# Fitting a nanobody to the helices and loops of a PIN domain

The site on this ribonuclease PIN domain-containing protein, from the TACK group, posed a problem of mixed chemistry. Acidic, basic and hydrophobic side chains lay close together on its helices, bordered by polar loops and strands. A binder had to cover the nonpolar surface while compensating any polar group that it stripped of water.

Target sequence: MHNKRYRIIDTTALLMWHIPFDTDVINVTTDSVLKEIKKDELTKSIVDSYLEAKRIIVKKPKKEYIDRAYRLALETGDKIKMSDTDIEIVALALQLADEGSDVEVITDDYSIQNILQRMNINILSYFRKIKNIYNWVLVCEKCGKKYPNDYDKEYCEICGGRIIRKRKNL

Starting nanobody (VHH) sequence: EVQLVESGGGLVQPGGSLRLSCVGSGRTFKNISYGWYRQAPGQEPEFLARIYVSGKTEYADSVKGRFTISRDLAKSTVYLQMDYLKPEDTAVYYCNAENKASGLNAWGQGTQVTVSS

In silico complex, binder last:
Amino acid sequence: MHNKRYRIIDTTALLMWHIPFDTDVINVTTDSVLKEIKKDELTKSIVDSYLEAKRIIVKKPKKEYIDRAYRLALETGDKIKMSDTDIEIVALALQLADEGSDVEVITDDYSIQNILQRMNINILSYFRKIKNIYNWVLVCEKCGKKYPNDYDKEYCEICGGRIIRKRKNL
Amino acid sequence: EVQLVESGGGLVQPGGSLRLSCVGSGRTFKNISYGWYRQAPGQEPEFLARIYVSGKTEYADSVKGRFTISRDLAKSTVYLQMDYLKPEDTAVYYCNAENKASGLNAWGQGTQVTVSS
């Protein structure tokens, strides 16, 4: 199936009910987004009605695309700020784009925006859209030691300072 | 519309390496996959490699392990690194840009690669 247009809906977009309605666009989300929504009973019944009416469908990204999204997040330095749900959103966008579909993602999450804009995928945002694509590095806020983007500890091994994400200077 | 210009071809000895570049220009580069093809005289065009929107790559069996496709989206440039070149790699090499959603299917003019001792 080629030349379909998909709009990928993250948790925030569902909670805020700012989903554009177009007859030529398929609104799609993931199981992980639905699990987050089901923790909020106010939102759950509304989302269930949209699923029953087929206004939103659910797709599960293939593992190869989950792995690719994870690696992209590491490369950009965004992984530390991204949940598994965020990774699934990116993975689904990459998969649908590779399959030849027209894809846009509704999100205010800067990490999702940063990765997808780097990959030239369309983003809709409700409040904020990044204006620049950034590469990030991990640094200790106290001593300034730089760490690789796959460093998974919260604190510096040298001085115990907090590890923060800082824009890579060129 | 996307315009493609290949470069980096030339004469190289067997066992050598070349890096081809394909620079794209035009209005938009969203949702574009890039491919490399080649055609020797009297032969049908042959698919070599493709890099998809996600960065996923695909290679023909004939070049897998010797050729590497890569890209720099900021420079609108796609590369083909060719290692361990053989005389049978002699051909004109073409860059392709495709966007299935818009129907885009653009080709460059080609660059000659000659592998000869």
């Amino acid at each position: 199936m080629h030349n379909k247009r998909y709009r990928i809906i993250d948790t925030t977009a569902l909670l805020m009910w700012h989903i554009p309605f177009d007859t030529d666009v398929i609104n799609v989300t993931t199981d992980s987004v639905l699990k987050e929504i089901k923790k909020d009973e106010l939102t759950k019944s509304i989302v269930d009605s949209y699923l029953e009416a087929k206004r939103i469908i659910v797709k599960k990204p293939k593992k190869e695309y989950i792995d690719r999204a994870y690696r992209l997040a590491l490369e950009t330095g965004d992984k530390i700020k991204m949940s598994d749900t965020d990774i699934e959103i990116v993975a689904l966008a990459l998969q649908l784009a590779d399959e030849g579909s027209d894809v846009e993602v509704i999100t205010d999450d800067y990490s999702i925006q940063n990765i997808l804009q780097r990959m030239n995928i369309n983003i809709l945002s409700y409040f904020r859209k990044i204006k620049n694509i950034y590469n990030w590095v991990l640094v200790c806020e106290k001593c300034g030691k730089k760490y690789p983007n796959d460093y998974d500890k919260e604190y510096c091994e040298i001085c115990g300072g907090r590890i923060i994400r800082k824009r890579k200077n060129l | 519309e996307v315009q493609l210009v290949e470069s980096g071809g030339g004469l190289v000895q067997p066992g050598g390496s070349l890096r081809l570049s394909c620079v794209g220009s035009g209005r938009t580069f969203k949702n574009i996959s890039y491919g490399w093809y080649r055609q020797a005289p009297g032969q049908e065009p042959e698919f070599l490699a493709r890099i998809y929107v996600s960065g996923k790559t695909e290679y023909a069996d004939s070049v897998k392990g010797r050729f590497t496709i890569s890209r720099d989206l900021a420079k609108s440039t796609v590369y083909l690194q060719m290692d361990y070149l053989k005389p049978e790699d002699t051909a004109v090499y073409y860059c392709n840009a495709e966007n299935k959603a818009s129907g885009l299917n653009a080709w460059g003019q080609g660059t000659q690669v000659t592998v000869s001792s």

All structures and binding changes came from computational prediction rather than measurement. Residues are numbered sequentially along each chain, without an antibody numbering scheme. Each variant was built on and compared with the best design so far, called the reference.

## CDR1 and CDR2 around target Ala97 and Asp98

Val53Gly+Lys56Arg, in CDR2, caused a large predicted loss of binding. Binder Val53 had rested against target Ala97 and Ile121, with a backbone hydrogen bond to Asp98, while binder Lys56 formed a salt bridge with target Glu64. The variant could not be placed reliably. Glycine may have removed hydrophobic cover and loosened the loop, but its effect was not separated from that of arginine.

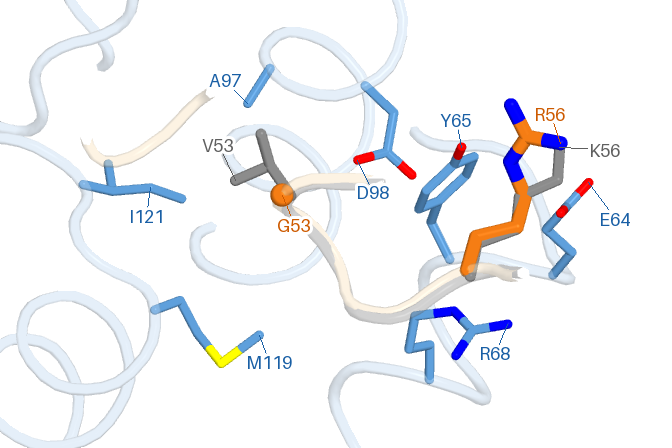
Val53Gly+Lys56Arg is overlaid on the reference pose near target Glu64, Ala97, Asp98 and Ile121, with old side chains gray, new ones orange and target residues blue. Each close-up shows one of several predicted models, with close polar atoms joined by dashes; only those that persist from model to model count as bonds in the text.

With Asn31Tyr, in CDR1, computed binding went down sharply. The asparagine had only grazed target Ala97, Ser101, Asp102, Val103 and Asn120, and the tyrosine variant gave no dependable complex. A bulky ring may not have fitted among so many close neighbors.

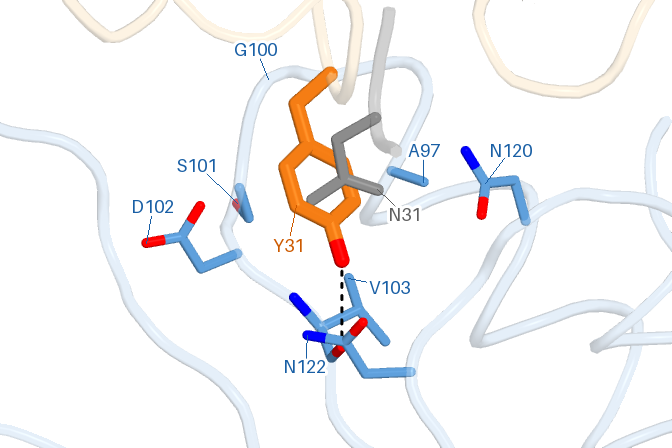
Asn31Tyr is shown among target Ala97, Ser101, Asp102, Val103 and Asn120.

Tyr52Gly, in CDR2, made a much poorer predicted binder. The ring had lain against target Asp98, and without it the nanobody's position became uncertain. The tyrosine probably supplied contact surface, support for the loop, or both. The starting design remained the reference.

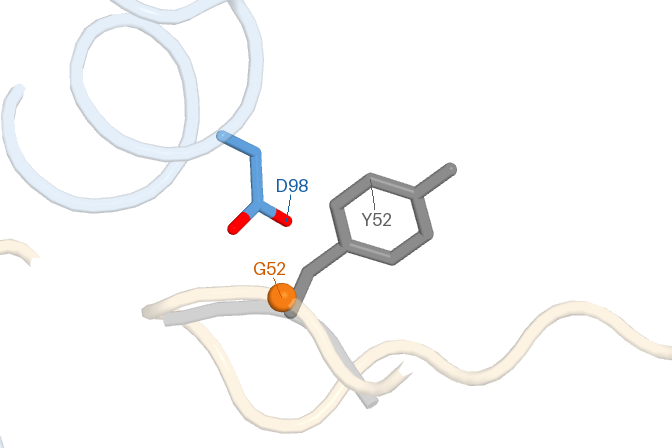
Tyr52Gly is shown beside target Asp98.

## The target's Glu64–Arg68 helix and Asp102

Gly55Glu+Asn99His, spanning CDR2 and CDR3, had a positive predicted effect and became the reference. Binder position 55 made only glancing contact with target Arg68 and Met119, both before and after. Binder His99 reached target Asp102, whereas the asparagine had had no stable partner. That added contact could explain the gain, although neither substitution was tested alone.

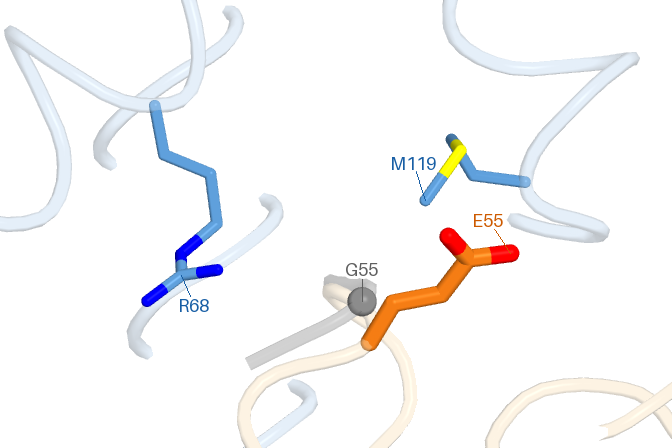
Gly55Glu is shown with target Arg68 and Met119.

Computed binding went up with Asn31Gly+Lys56Phe+Ser102Trp, one substitution in each CDR, and all three were carried forward. Binder position 31 gave up a hydrogen bond to target Asp102 and now just brushed Asn120. Binder Phe56 lost the lysine's salt bridge but stayed against target Glu64 and Arg68 and added Tyr65. Binder Trp102 met target Asp102, where serine had made no lasting contact. Broader aromatic contact may have outweighed the lost polar bonds, but the credit belonged to the set.

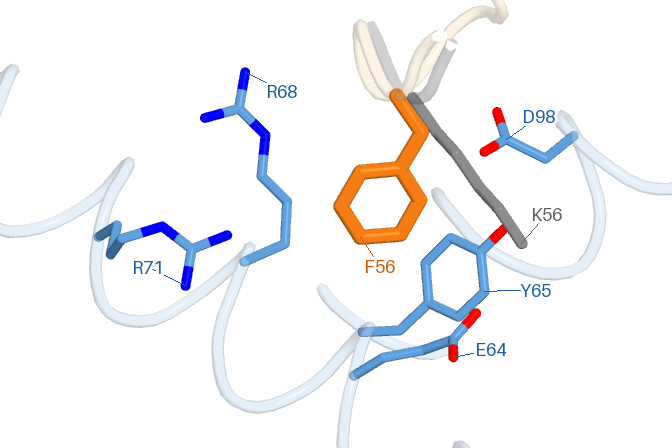
Lys56Phe is shown near target Glu64, Tyr65 and Arg68.

Phe56Met left computed binding about the same, so the reference kept phenylalanine. At this CDR2 position, methionine retained contact with target Glu64 and Tyr65 but lost Arg68, while binder framework residue Leu73 gained contact with target Asn120. A flexible nonpolar side chain could apparently stand in for the ring.

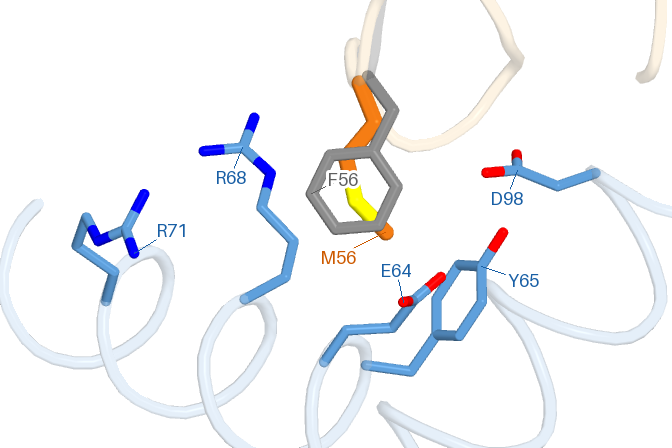
Phe56Met is shown alongside target Glu64, Tyr65 and Arg68.

The predicted effect of Ser54Gly+Phe56Arg, in CDR2, was strongly negative. Binder Ser54 had made backbone hydrogen bonds to target Arg68 and Asp98, bonded to Asp98 through its hydroxyl, and touched Leu94. Binder Phe56 had covered target Glu64, Tyr65 and Arg68. No reliable arrangement emerged for the variant. Losing the hydroxyl or bringing a positive charge near target Arg68 could each have contributed.

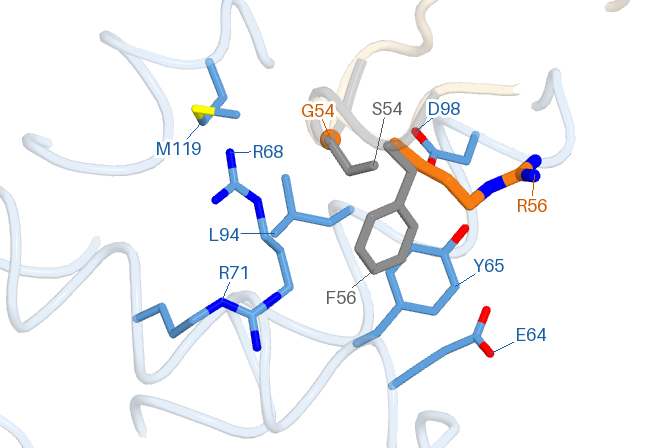
Ser54Gly+Phe56Arg is overlaid on the reference pose near target Glu64, Tyr65, Arg68, Leu94 and Asp98.

Trp102Pro, in CDR3, brought a large predicted loss. The indole had leaned on target Asp102, and the proline variant had no well-defined binding position. Earlier designs had formed a complex with serine here, so proline's constrained backbone and missing amide hydrogen may have mattered beyond the loss of the ring.

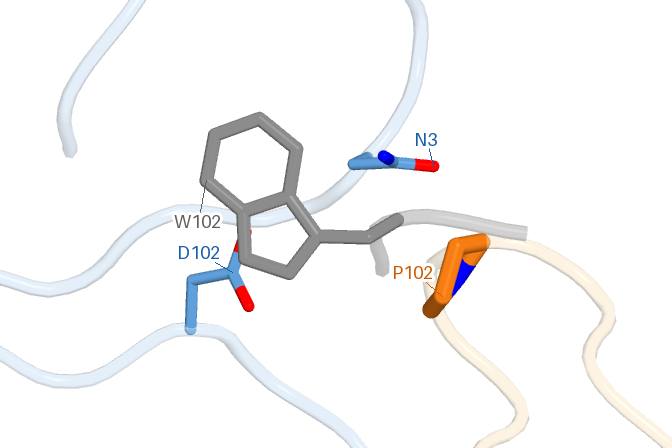
Trp102Pro is shown with target Asn3 and Asp102.

Tyr52Ser+Phe56Met+His99Leu, across CDR2 and CDR3, was a far poorer predicted binder. In the reference, the tyrosine met target Asp98, the phenylalanine met target Glu64, Tyr65 and Arg68, and the histidine met target Asp102. The variant's contacts could not be assigned with confidence. Since methionine alone had been neutral, suspicion fell on the other substitutions, particularly as removing the binder's Tyr52 ring had already been costly.

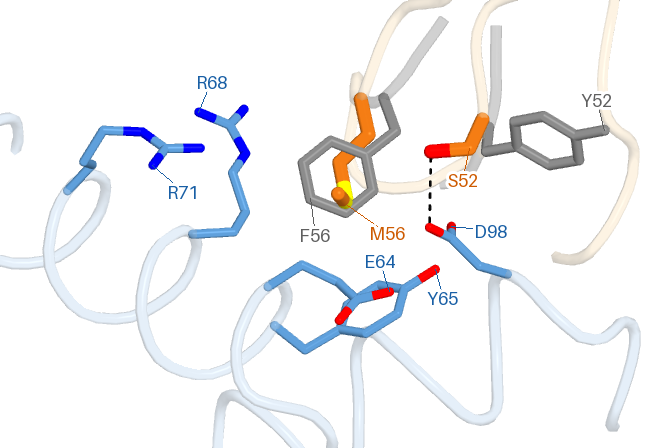
Tyr52Ser and Phe56Met are shown near target Glu64, Tyr65, Arg68 and Asp98.

## CDR1 and the target's Asn120–Asn122 loop

Thr28Ser+Gly31Lys, in CDR1, sent computed binding down steeply. Binder position 28 had no persistent contact in either form. Binder Lys31 gained a hydrogen bond to target Asn122, replacing glycine's light touch on Asn120. Elsewhere, however, binder Val53, Glu55 and His99 lost their respective contacts with target Ile121, Met119 and Asp102. Accommodating the long lysine may have shifted the other loops, a reading consistent with the earlier tyrosine result.

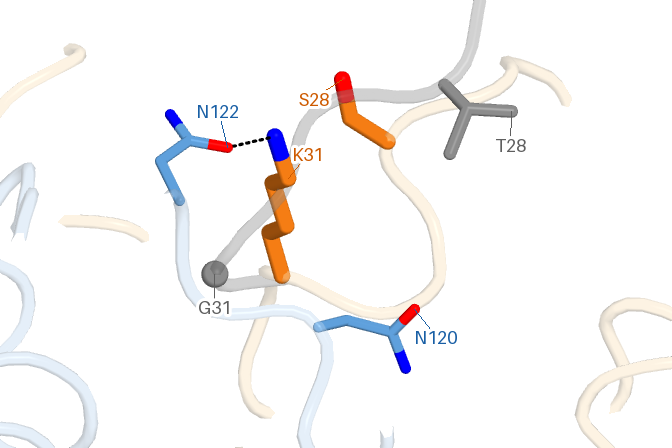
Thr28Ser+Gly31Lys is shown with target Asn120 and Asn122.

Lys30Tyr, also in CDR1, made a better predicted binder and became the reference. Lysine had lain against target Asn120 and Asn122, and tyrosine kept both while adding Ile121. Its broad, rigid ring probably covered this loop more fully than a flexible charged chain could.

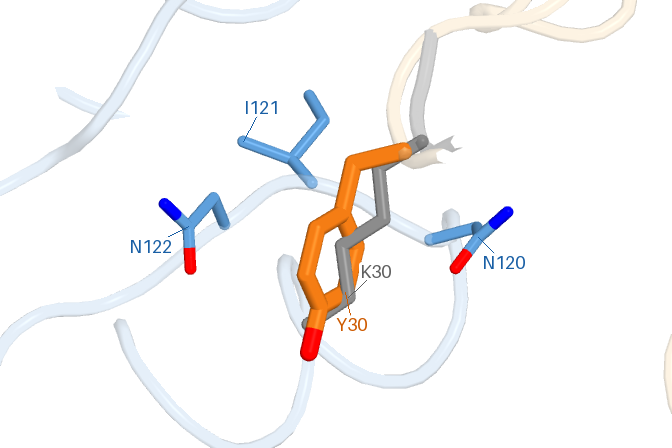
Lys30Tyr is shown beside target Asn120, Ile121 and Asn122.

For Tyr30Leu+Lys100Gln, in CDR1 and CDR3, the predicted effect was negative. Binder Leu30 reached only target Asn120, giving up Ile121 and Asn122, while binder position 100 stayed against target Gly100. Hydrogen bonds also disappeared between the binder's Phe29 backbone and target Asn120, and between binder Trp102 and target Asp102. Leucine's shorter reach seemed the likelier cause, though the lost charge in CDR3 could not be excluded.

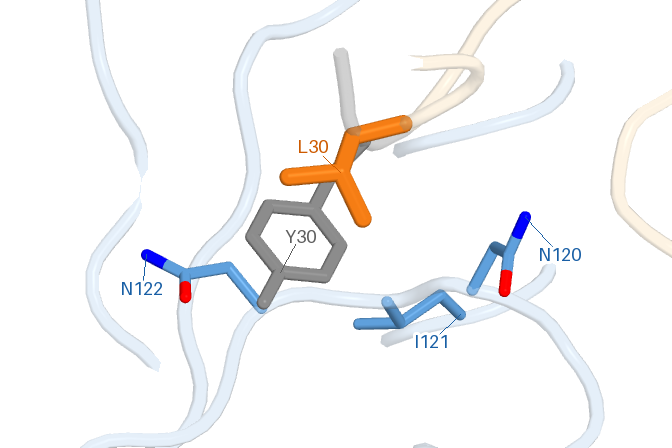
Tyr30Leu is shown next to target Asn120, Ile121 and Asn122.

## The helical face around target Arg68 and Asp98

A large predicted loss followed Tyr52Asn+Ser54Val+Phe56Pro in CDR2. These substitutions removed the ring beside target Asp98, the hydroxyl bonded to that aspartate, and the ring over target Glu64, Tyr65 and Arg68. The resulting complex was too uncertain to interpret. Valine may also have crowded the serine's place by target Tyr65 and Leu94, and proline may have distorted the loop.

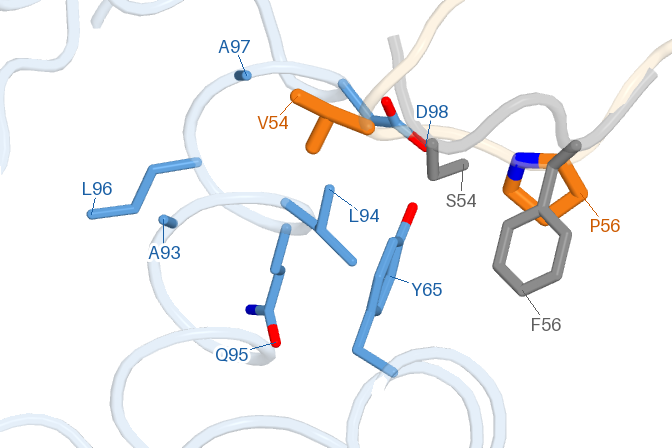
Ser54Val and Phe56Pro are overlaid on the reference pose near target Tyr65, Leu94, Ala97 and Asp98.

Computed binding went down with Phe56Arg+Lys100Arg, in CDR2 and CDR3. Binder Arg56 formed a hydrogen bond to target Tyr65 and a salt bridge with Asp98, replacing the ring's contact with Glu64, Tyr65 and Arg68. Binder position 100 still touched target Gly100. The new polar bonds may not have repaid the lost packing and the cost of dehydrating the charges, although neither substitution was isolated.

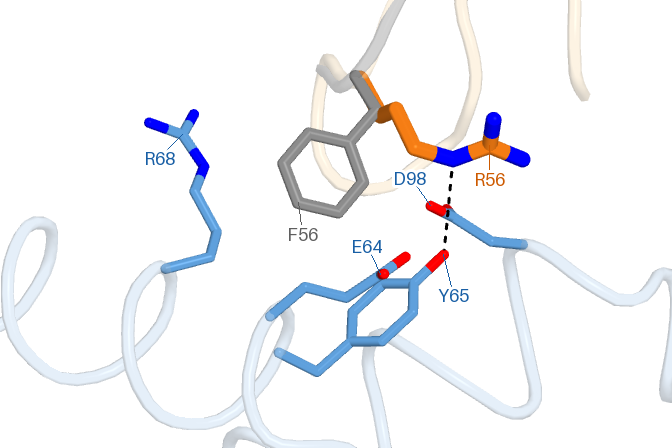
Phe56Arg is shown with target Glu64, Tyr65, Arg68 and Asp98.

Phe29Tyr+Tyr30His+Ser54Asn, in CDR1 and CDR2, had a strongly negative predicted effect. Binder Phe29 had bonded to target Asn120 through its backbone, and binder Tyr30 had spanned target Asn120 to Asn122. Binder Ser54 had nestled against target Tyr65 and Leu94 while bonding to Arg68 and Asp98. Asparagine may have been too large for that space, but without a trustworthy model of the complex the cause stayed open.

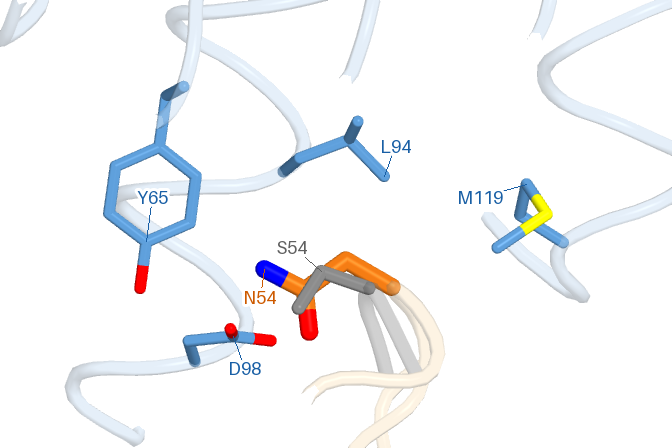
Ser54Asn is overlaid on the reference pose near target Tyr65, Leu94, Asp98 and Met119.

Ser33Ile, in CDR1, produced a predicted gain and was carried into the reference. Serine had made no consistent contact, whereas isoleucine reached target Asp98. It probably filled spare room beside the aspartate, whose need for hydrogen bonds was already served by CDR2.

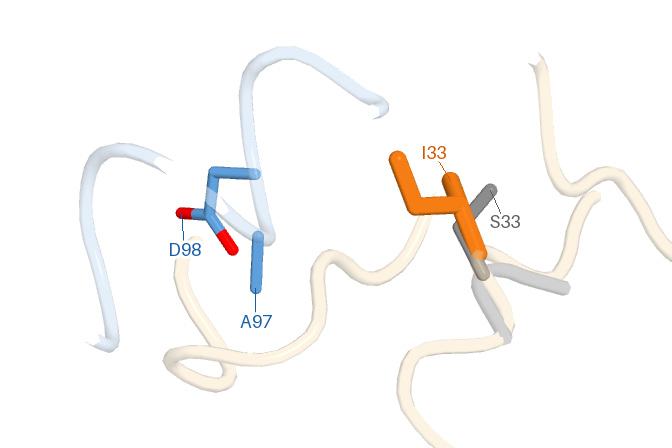
Ser33Ile is shown beside target Ala97 and Asp98.

Glu55Ile, in CDR2, made a much poorer predicted binder. Although the glutamate had barely engaged the target when introduced, in this reference it formed a salt bridge with target Arg68 and rested on Met119. Isoleucine touched both residues but could not pair with the charge. Charge complementarity therefore seemed important here, and a branched side chain may also have strained a position that originally held glycine.

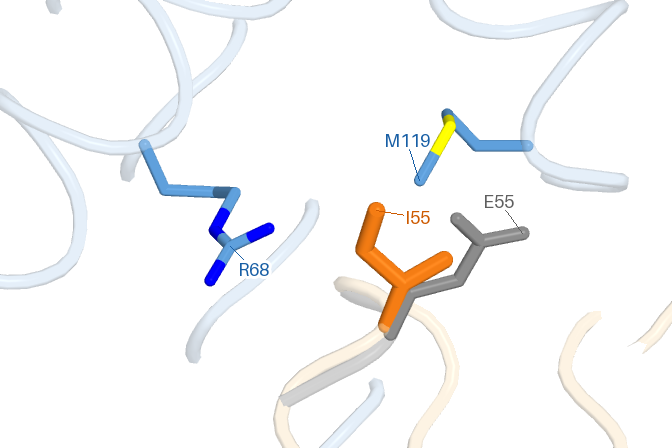
Glu55Ile is shown near target Arg68 and Met119.

## The whole interface

The best design carried Lys30Tyr+Asn31Gly+Ser33Ile+Gly55Glu+Lys56Phe+Asn99His+Ser102Trp. It was a far better predicted binder than the starting nanobody, and its interface was modelled with confidence.

Final sequence: EVQLVESGGGLVQPGGSLRLSCVGSGRTFYGIIYGWYRQAPGQEPEFLARIYVSEFTEYADSVKGRFTISRDLAKSTVYLQMDYLKPEDTAVYYCNAEHKAWGLNAWGQGTQVTVSS

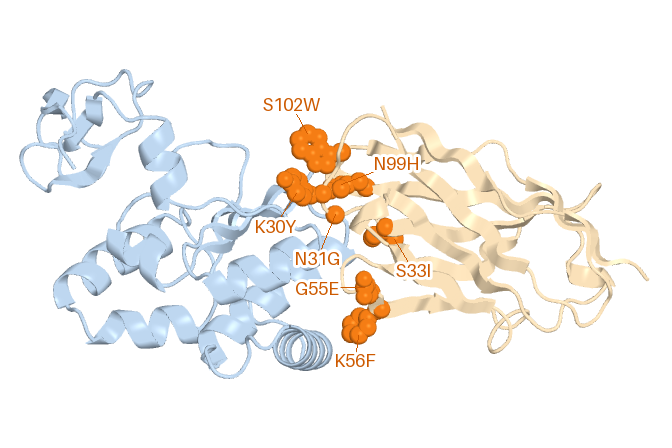
The final complex is shown with the target pale blue, the binder pale orange and the side chains that differ from the start as orange spheres.

The predictions favored an interface centered on target Asp98, enclosed by the binder's Ile33, Tyr52, Val53 and Ser54. That meant a ring at 52, branched hydrophobic side chains at 33 and 53, and a small hydrogen-bond donor at 54, although 53 and 54 were changed only in combinations. Alongside them, the preference was for an acid at binder position 55, facing target Arg68, and for phenylalanine or methionine at 56.

On the flanks, the predictions favored binder Tyr30 across the target's Asn120–Asn122 loop and a small residue at binder position 31, where glycine ended up bonded backbone to backbone with target Asn120. In CDR3, binder His99 and Trp102 engaged target Asp102, while binder Ala101 added backbone hydrogen bonds to target Asn3 and Gly100.

The changes they disfavored in the binder were bulk at 31, loss of the ring at 52, isoleucine at 55, proline at 102 and, less certainly, arginine at 56. Variants that gained a hydrogen bond or salt bridge while surrendering established packing were poorer predicted binders.